User: The target is the transcription antitermination protein NusB from Alphaproteobacteria.

Target sequence: MTDNQSKHAEPRAPRPRKSRLPGGGSRRRSAARLAAVQALYMIHIGEQSADDVIRDFLEGRMGGEAIEVDPDTEEERVAALIDFDQELFVSLVRGVLAEEARIDETVSQSLTSGWQWDRMENTVREMLRCGSYEIMERVDVPPRVAINEYVDVAHAFYAGPETRLVNAVLDRLARVVRPNEMERGRDGDR

Starting minibinder: RKIYIDGYVYYKDKPITFRLDYDADTDTYKFYPDGKDVSSEFDLELAEQPALFYLRLVLLLEKKE

Predicted complex (target, then binder):
Amino acid sequence: MTDNQSKHAEPRAPRPRKSRLPGGGSRRRSAARLAAVQALYMIHIGEQSADDVIRDFLEGRMGGEAIEVDPDTEEERVAALIDFDQELFVSLVRGVLAEEARIDETVSQSLTSGWQWDRMENTVREMLRCGSYEIMERVDVPPRVAINEYVDVAHAFYAGPETRLVNAVLDRLARVVRPNEMERGRDGDR
Amino acid sequence: RKIYIDGYVYYKDKPITFRLDYDADTDTYKFYPDGKDVSSEFDLELAEQPALFYLRLVLLLEKKE
Repeated sequence: MTDNQSKHAEPRAPRPRKSRLPGGGSRRRSAARLAAVQALYMIHIGEQSADDVIRDFLEGRMGGEAIEVDPDTEEERVAALIDFDQELFVSLVRGVLAEEARIDETVSQSLTSGWQWDRMENTVREMLRCGSYEIMERVDVPPRVAINEYVDVAHAFYAGPETRLVNAVLDRLARVVRPNEMERGRDGDR
Repeated sequence: RKIYIDGYVYYKDKPITFRLDYDADTDTYKFYPDGKDVSSEFDLELAEQPALFYLRLVLLLEKKE
């Protein structure tokens, strides 16, 4: 693009790479979903108190920097680490925990053949809990959007069949609990 | 491209410092709790999982461009 004009004295220190402005609330909500899955893993598998884990995420008991290396120039840039929608994060973690038995029962009824809830990878189980909670208790997000968000979270964790499992189970659950919204608009669904 | 993450997380109310080096070209990483490569004195999967949170967040948000 145009360097227009404005002349400036050249700084001697490296500057941050050109960054896009964040997409705003959507990126923060996607980050909150990943954070909730991670927090639930720490609570269930790490046997940590929910209040302590939530506090650690919200109050800076986690921190650090990501340093990205430019592939063309080899210059290093420090990236800001985390900005996520804290209200969505807390809602997901506490909501899943409060409704866990009902969520697990509903998800188990939506499993496709060949999968068993009690033998599932732990992080996949937490993704299914969060996705199911959003679809069942609904928020202002269409169910296909929620499904796609948790498929994206699954891609951050897995390269194998787990992403297709997450998609299939949440789609099946959504068709049971929100059928009218799932019947609209999707070519090829039937 | 390469990403180096230098940070800390809490695990069972104990702070763990860490470094994580990620190579996007090969999709591989190395995890260094306490800034060094240790093996048998940690439950590496339980301690490593919170540290991977940052890497997974970066990868997720790149996909959402």

Every structure and binding effect discussed here is computed, not measured.

What does Tyr8Phe/Glu62Arg do to the binder?

Expert: Binder Tyr8 lies against target Arg61, Met62 and Gly63 and hydrogen-bonds to the Gly60 backbone, while binder Glu62 sits near target Glu68. The variant is predicted to strengthen binding and becomes the incumbent, the basis for further changes. Phe8 gives up the Gly60 bond but keeps the packing. Arg62 forms a salt bridge with target Glu68, despite nearby Arg77. Turning repulsion into attraction probably helps, though neither change is tested alone.

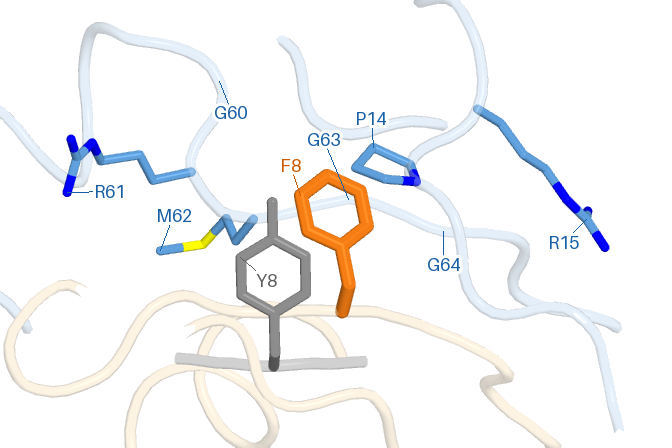
Tyr8Phe beside target Gly60 to Gly64, with the old side chain gray, the new one orange and target residues blue. These views use one predicted model apiece and draw its polar contacts as dashes; only those that persist from model to model count as bonds in the text.

User: What about Ile3His?

Expert: Ile3, in the binder's first strand, rests against target Glu68. This variant comes out behind in the prediction. Histidine finds no lasting contact, suggesting that the branched, nonpolar isoleucine fits better along the glutamate's carbon chain.

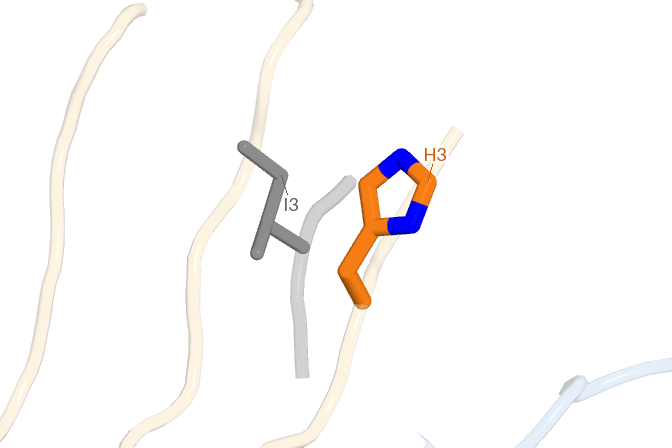
Ile3His, with the old binder overlaid on the new pose and no target residue near enough to draw.

User: And Asp6His/Asp21Gln/Asp34Gln/Leu57Val?

Expert: Binder Asp6 pairs backbones with target Glu65, and Leu57, on the binder's helix, touches target Ala31, Leu34 and Ile82. The other two have no stable target partners. The variant is expected to be a much weaker binder, with no reliable placement. Valine may be too short for that hydrophobic patch, but the changes cannot be separated.

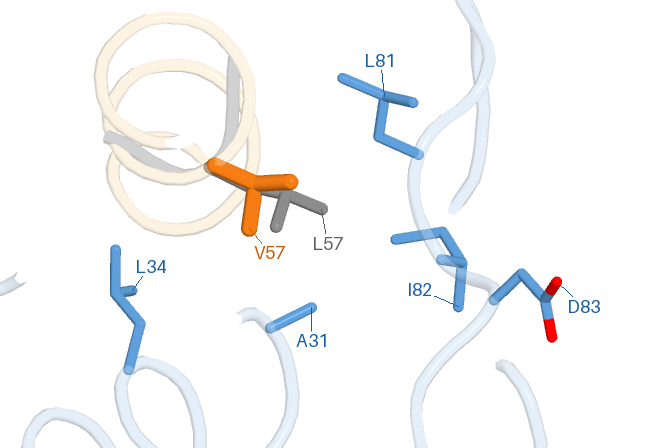
Leu57Val with target Ala31, Leu34, Leu81 and Ile82.

User: How does Ile3Arg/Thr17Tyr/Tyr32Asp fare?

Expert: Of these, only Ile3 consistently touches the target, at Glu68. The set is predicted to weaken binding greatly and leaves the binder's position uncertain, so contacts offer no explanation. Aspartate suits strands poorly and might disturb the binder's own sheet.

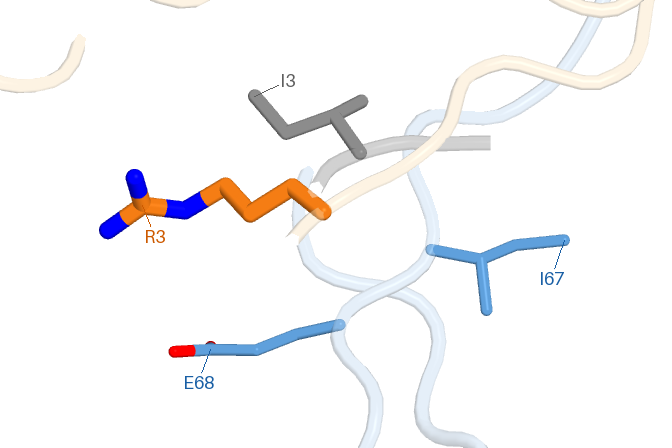
Ile3Arg beside target Ile67 and Glu68.

User: What happens with Gln49Met/Leu61Ser?

Expert: Gln49 hydrogen-bonds to target Gln38 and touches Tyr41 and Met42; binder Leu61 leans on target Arg27. The variant comes out far behind in the prediction. The binder shifts, with Met49 retaining only target Tyr41 and Ser61 meeting target Ala80 and Ile82. Losing a polar bond and a bulky side chain together may unseat the helix.

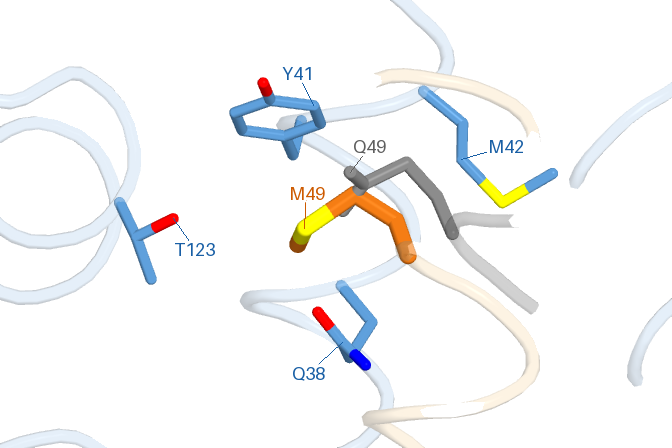
Gln49Met among target Gln38, Tyr41, Met42 and Thr123.

User: And Arg56Ile/Arg62Tyr?

Expert: Arg56 contacts target Leu34, Ala156 and Phe157 and hydrogen-bonds to Gln38, while binder Arg62 pairs with target Glu68. Binding is predicted to weaken sharply, and no dependable complex emerges. Tyrosine cannot make the salt bridge, and branched isoleucine may fit this helix position poorly.

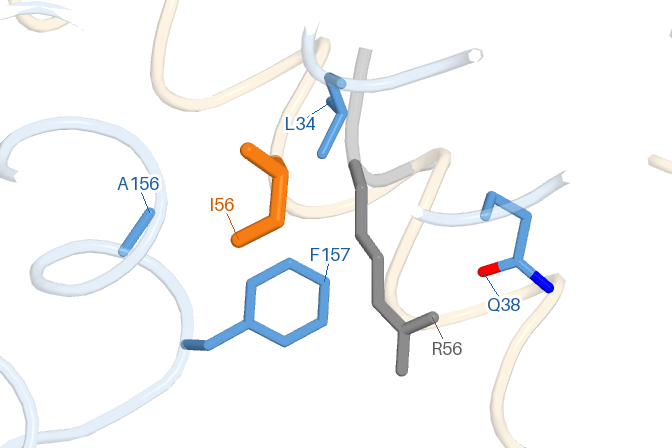
Arg56Ile with target Leu34, Gln38, Ala156 and Phe157.

User: What of Asp6His/Gly7Gln/Val9Trp/Lys30Tyr?

Expert: Asp6 bonds to the backbone of target Glu65, Gly7 grazes target Gly63 and Gly64, and Val9 touches target Met62. Lys30 has no regular target partner. This is expected to be a weaker binder. Gln7 settles against target Gly64 and Trp9 adds target Met42, but binder Phe8 and Asp13 lose target Arg61 and Arg55, respectively. The added bulk may displace neighboring contacts.

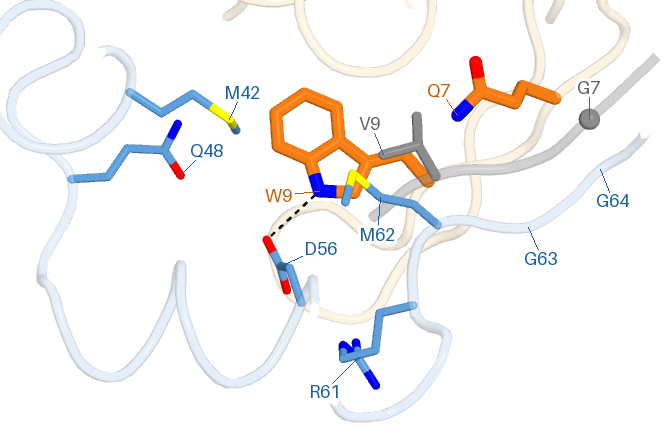
Val9Trp and Gly7Gln near target Met42, Met62, Gly63 and Gly64.

User: How about Lys2Arg/Tyr10Asp?

Expert: Lys2 pairs backbones with target Val69; Tyr10 does so with target Arg61 and also lies against it. The pair is predicted to weaken binding. Both backbone bonds survive and Arg2 adds packing on Val69, but Asp10 no longer packs against Arg61, and binder Ile3 leaves target Glu68. An aromatic face may suit this arginine better than a short acid does.

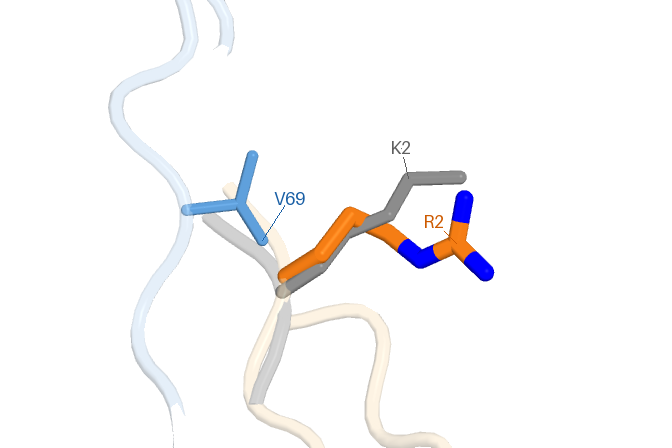
Lys2Arg beside target Val69.

User: What does Lys63Arg do?

Expert: Lys63 sits against target Asp152 and His155. The variant comes out ahead in the prediction and becomes the incumbent. Arg63 keeps both contacts, adding a salt bridge to the aspartate and a hydrogen bond to the histidine. Its broad guanidinium group probably engages both more readily than lysine's single amine.

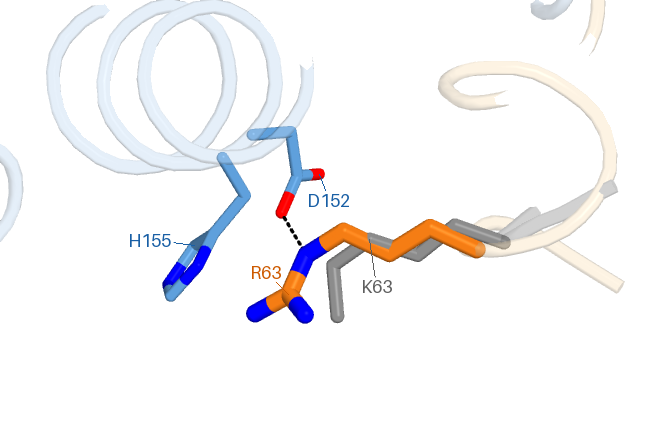
Lys63Arg with target Asp152 and His155.

User: And Ile5Met/Glu65Arg?

Expert: Ile5 touches target Ala66, and the binder's Glu65 only brushes target Arg27. A weaker binder is expected. Those contacts persist, but binder Tyr54 loses its packing against target Gly64 and Ala66. Flexible methionine may support this region less well than isoleucine, though the evidence is indirect.

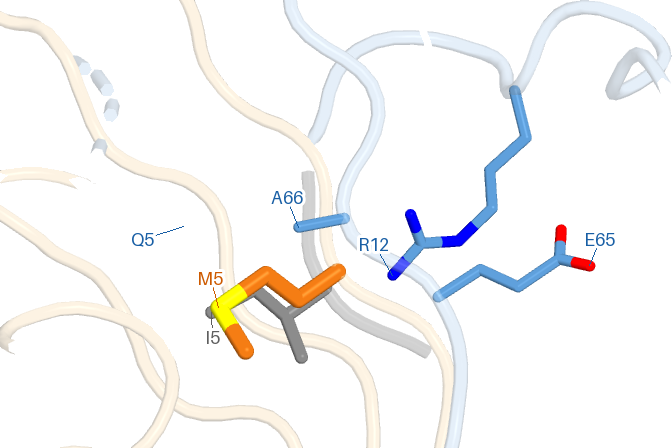
Ile5Met near target Glu65 and Ala66.

User: What about Gly7Ala/Val9Phe/Leu46Tyr/Pro50Ile?

Expert: Gly7 skims target Gly63 and Gly64, binder Val9 and Pro50 touch target Met62, and Leu46 meets target Gly46. The set is predicted to strengthen binding and is carried forward. Tyr46 adds packing against target Tyr41 and a hydrogen bond to Gln48, while Ile50 reaches target Met42. Phe9 keeps target Met62, and Ala7 remains peripheral. Fuller coverage of this surface may help, as may removing a proline from the helix; no single change can take the credit.

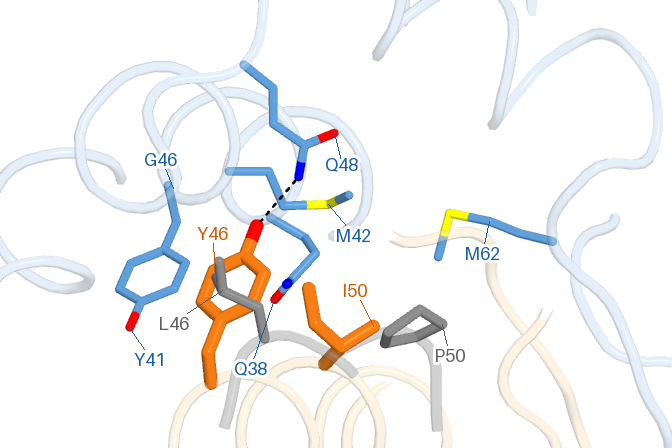
Leu46Tyr and Pro50Ile with target Tyr41, Met42, Gly46, Gln48 and Met62.

User: How does Asp6Tyr/Gln49Thr/Phe53Ile compare?

Expert: Asp6 pairs with the backbone of target Glu65, and Gln49 contacts target Gln38 and Tyr41. Phe53 nestles among target Leu34, Ala35, Gln38, Phe57, Met62 and Ile82. The variant falls far behind in the prediction. Tyr6 adds target Ile67 and Thr49 hydrogen-bonds to target Tyr41, but Ile53 reaches only target Gln38 and Phe157. Taking the ring out of that pocket plausibly outweighs the gains.

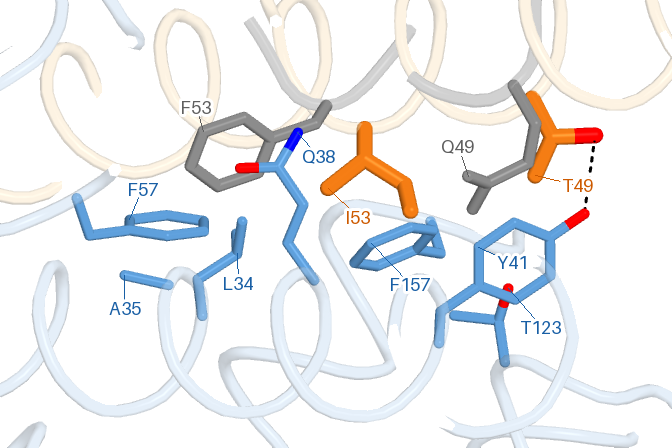
Phe53Ile and Gln49Thr among target Leu34, Gln38, Tyr41, Phe57 and Phe157.

User: And Tyr10Phe/Asp37Lys/Arg56Gly?

Expert: Tyr10 has packing and a backbone bond with target Arg61, Asp37 has no lasting target contact, and Arg56 touches target Ala156 and Phe157. This is expected to be a stronger binder and takes over as incumbent. Phe10 keeps only the packing, Gly56 hardly reaches the target, and binder Arg1 gains a salt bridge to target Asp70. That bridge may contribute, but contacts at the changed positions do not explain the gain.

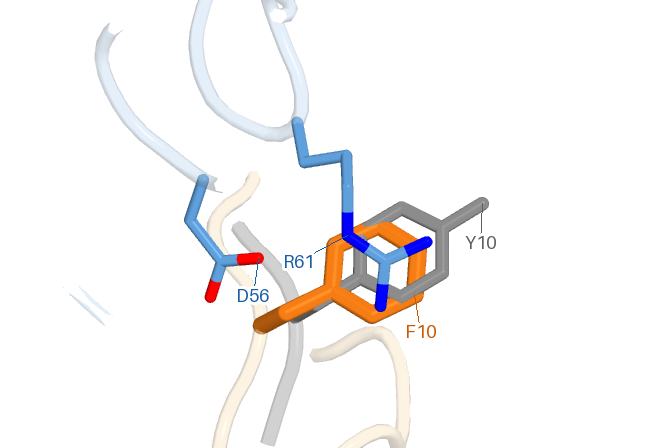
Tyr10Phe beside target Asp56 and Arg61.

User: What follows from Tyr4Trp/Ile5Tyr/Asp13Gln/Tyr46Ser?

Expert: Tyr4 pairs backbones with target Ile67 and touches Val69, Ile5 meets target Ala66, and Asp13 forms a salt bridge with target Arg61. Tyr46 spans target Tyr41, Met42, Ile45, Gly46 and Gln48. The set is predicted to weaken binding severely, with no trustworthy arrangement. Crowding the strand, removing the charge and shrinking position 46 could each contribute.

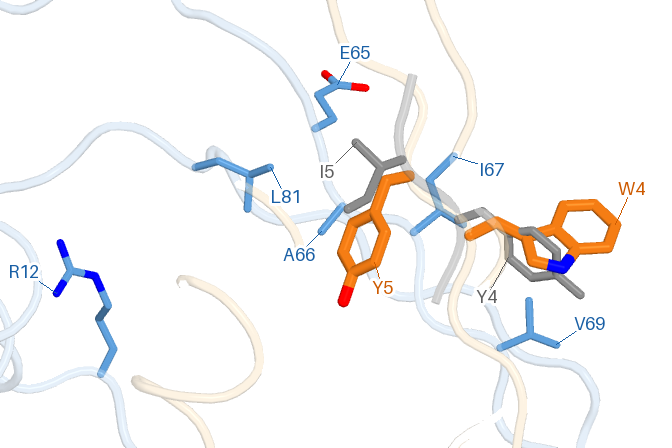
Tyr4Trp and Ile5Tyr near target Ala66, Ile67 and Val69.

User: What about Ala7Gly/Lys14Arg/Arg62Asn?

Expert: Ala7 lightly touches target Gly63, Gly64 and Leu81, binder Lys14 has no firm target contact, and Arg62 pairs with target Glu68. The variant comes out behind in the prediction. Asn62 hydrogen-bonds to target Glu68 and Arg77, but the salt bridges to target Glu68 and Asp70 disappear. Neutral hydrogen bonds may not replace charge pairing along this acidic stretch.

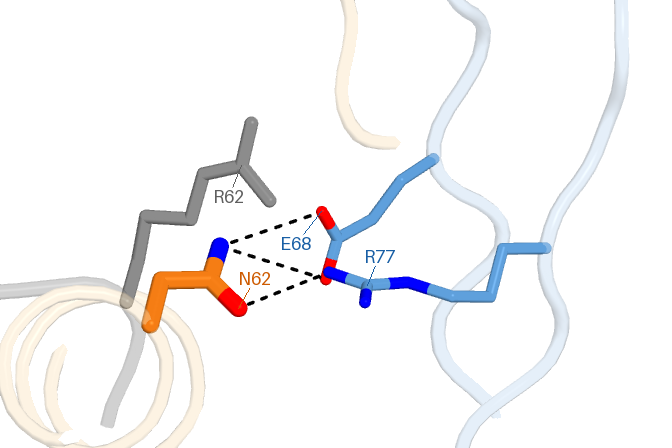
Arg62Asn with target Glu68 and Arg77.

User: And Asp6Lys/Gln49Glu?

Expert: Asp6 bonds to the backbone of target Glu65, while Gln49 touches target Tyr41 and hydrogen-bonds to Thr123. Predicted binding is essentially unchanged, so the incumbent stays. All these contacts survive, probably because position 6 acts through its backbone and glutamate resembles glutamine in shape.

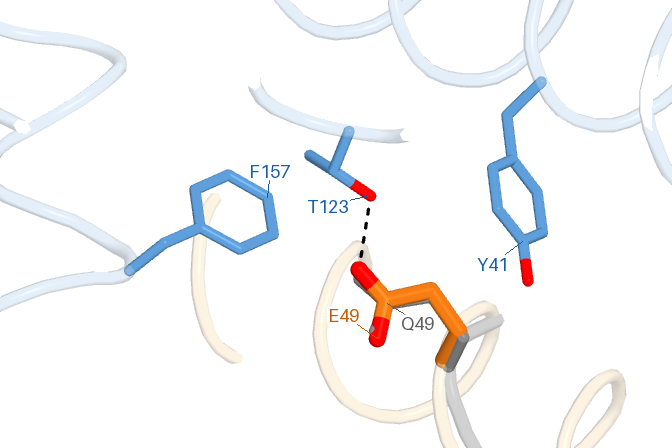
Gln49Glu with target Tyr41, Thr123 and Phe157.

User: Which design is best overall?

Expert: The incumbent, carrying Gly7Ala/Tyr8Phe/Val9Phe/Tyr10Phe/Asp37Lys/Leu46Tyr/Pro50Ile/Arg56Gly/Glu62Arg/Lys63Arg, comes out far ahead of the start in the prediction, with a confidently modelled interface.

Final sequence: RKIYIDAFFFYKDKPITFRLDYDADTDTYKFYPDGKKVSSEFDLEYAEQIALFYLGLVLLLRRKE

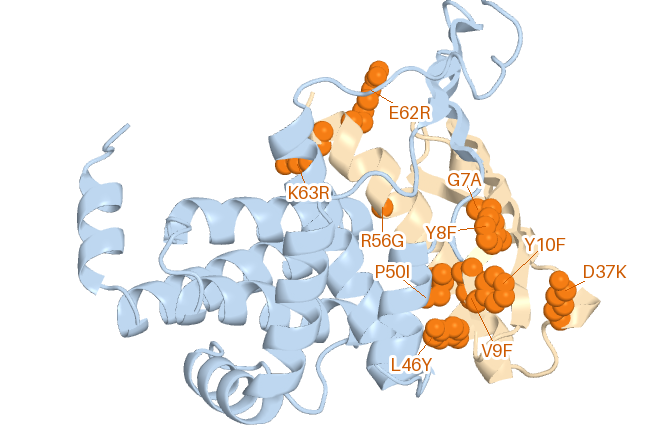
The final complex, with the target pale blue, the binder pale orange and side chains that differ from the start as orange spheres.

User: What does this target want from a binder?

Expert: The predictions favor a strand that pairs with the target's own strand, alongside a helix that covers the target's helices. Binder positions 2, 4 and 6 make backbone bonds to target Val69, Ile67 and Glu65. Isoleucine is favored at 3 and probably 5, with aromatic rings at 8 and 10 against target Arg61.

On the binder's helix, they favor tyrosine at 46 and isoleucine at 50 over target Tyr41 and Met42, glutamine or glutamate at 49, phenylalanine at 53, and leucines at 57, 60 and 61. Positive side chains at binder positions 1, 62, 63 and 64 meet the target's acidic Asp70, Glu68, Asp152 and Glu149.

The predictions argue against shrinking binder positions 46, 53, 57 or 61, crowding the strand, placing an acid at 10, or removing the positive charge at 62. Only the preferences at 3 and 63 rest on isolated changes; the rest are inferred from combinations and modelled contacts.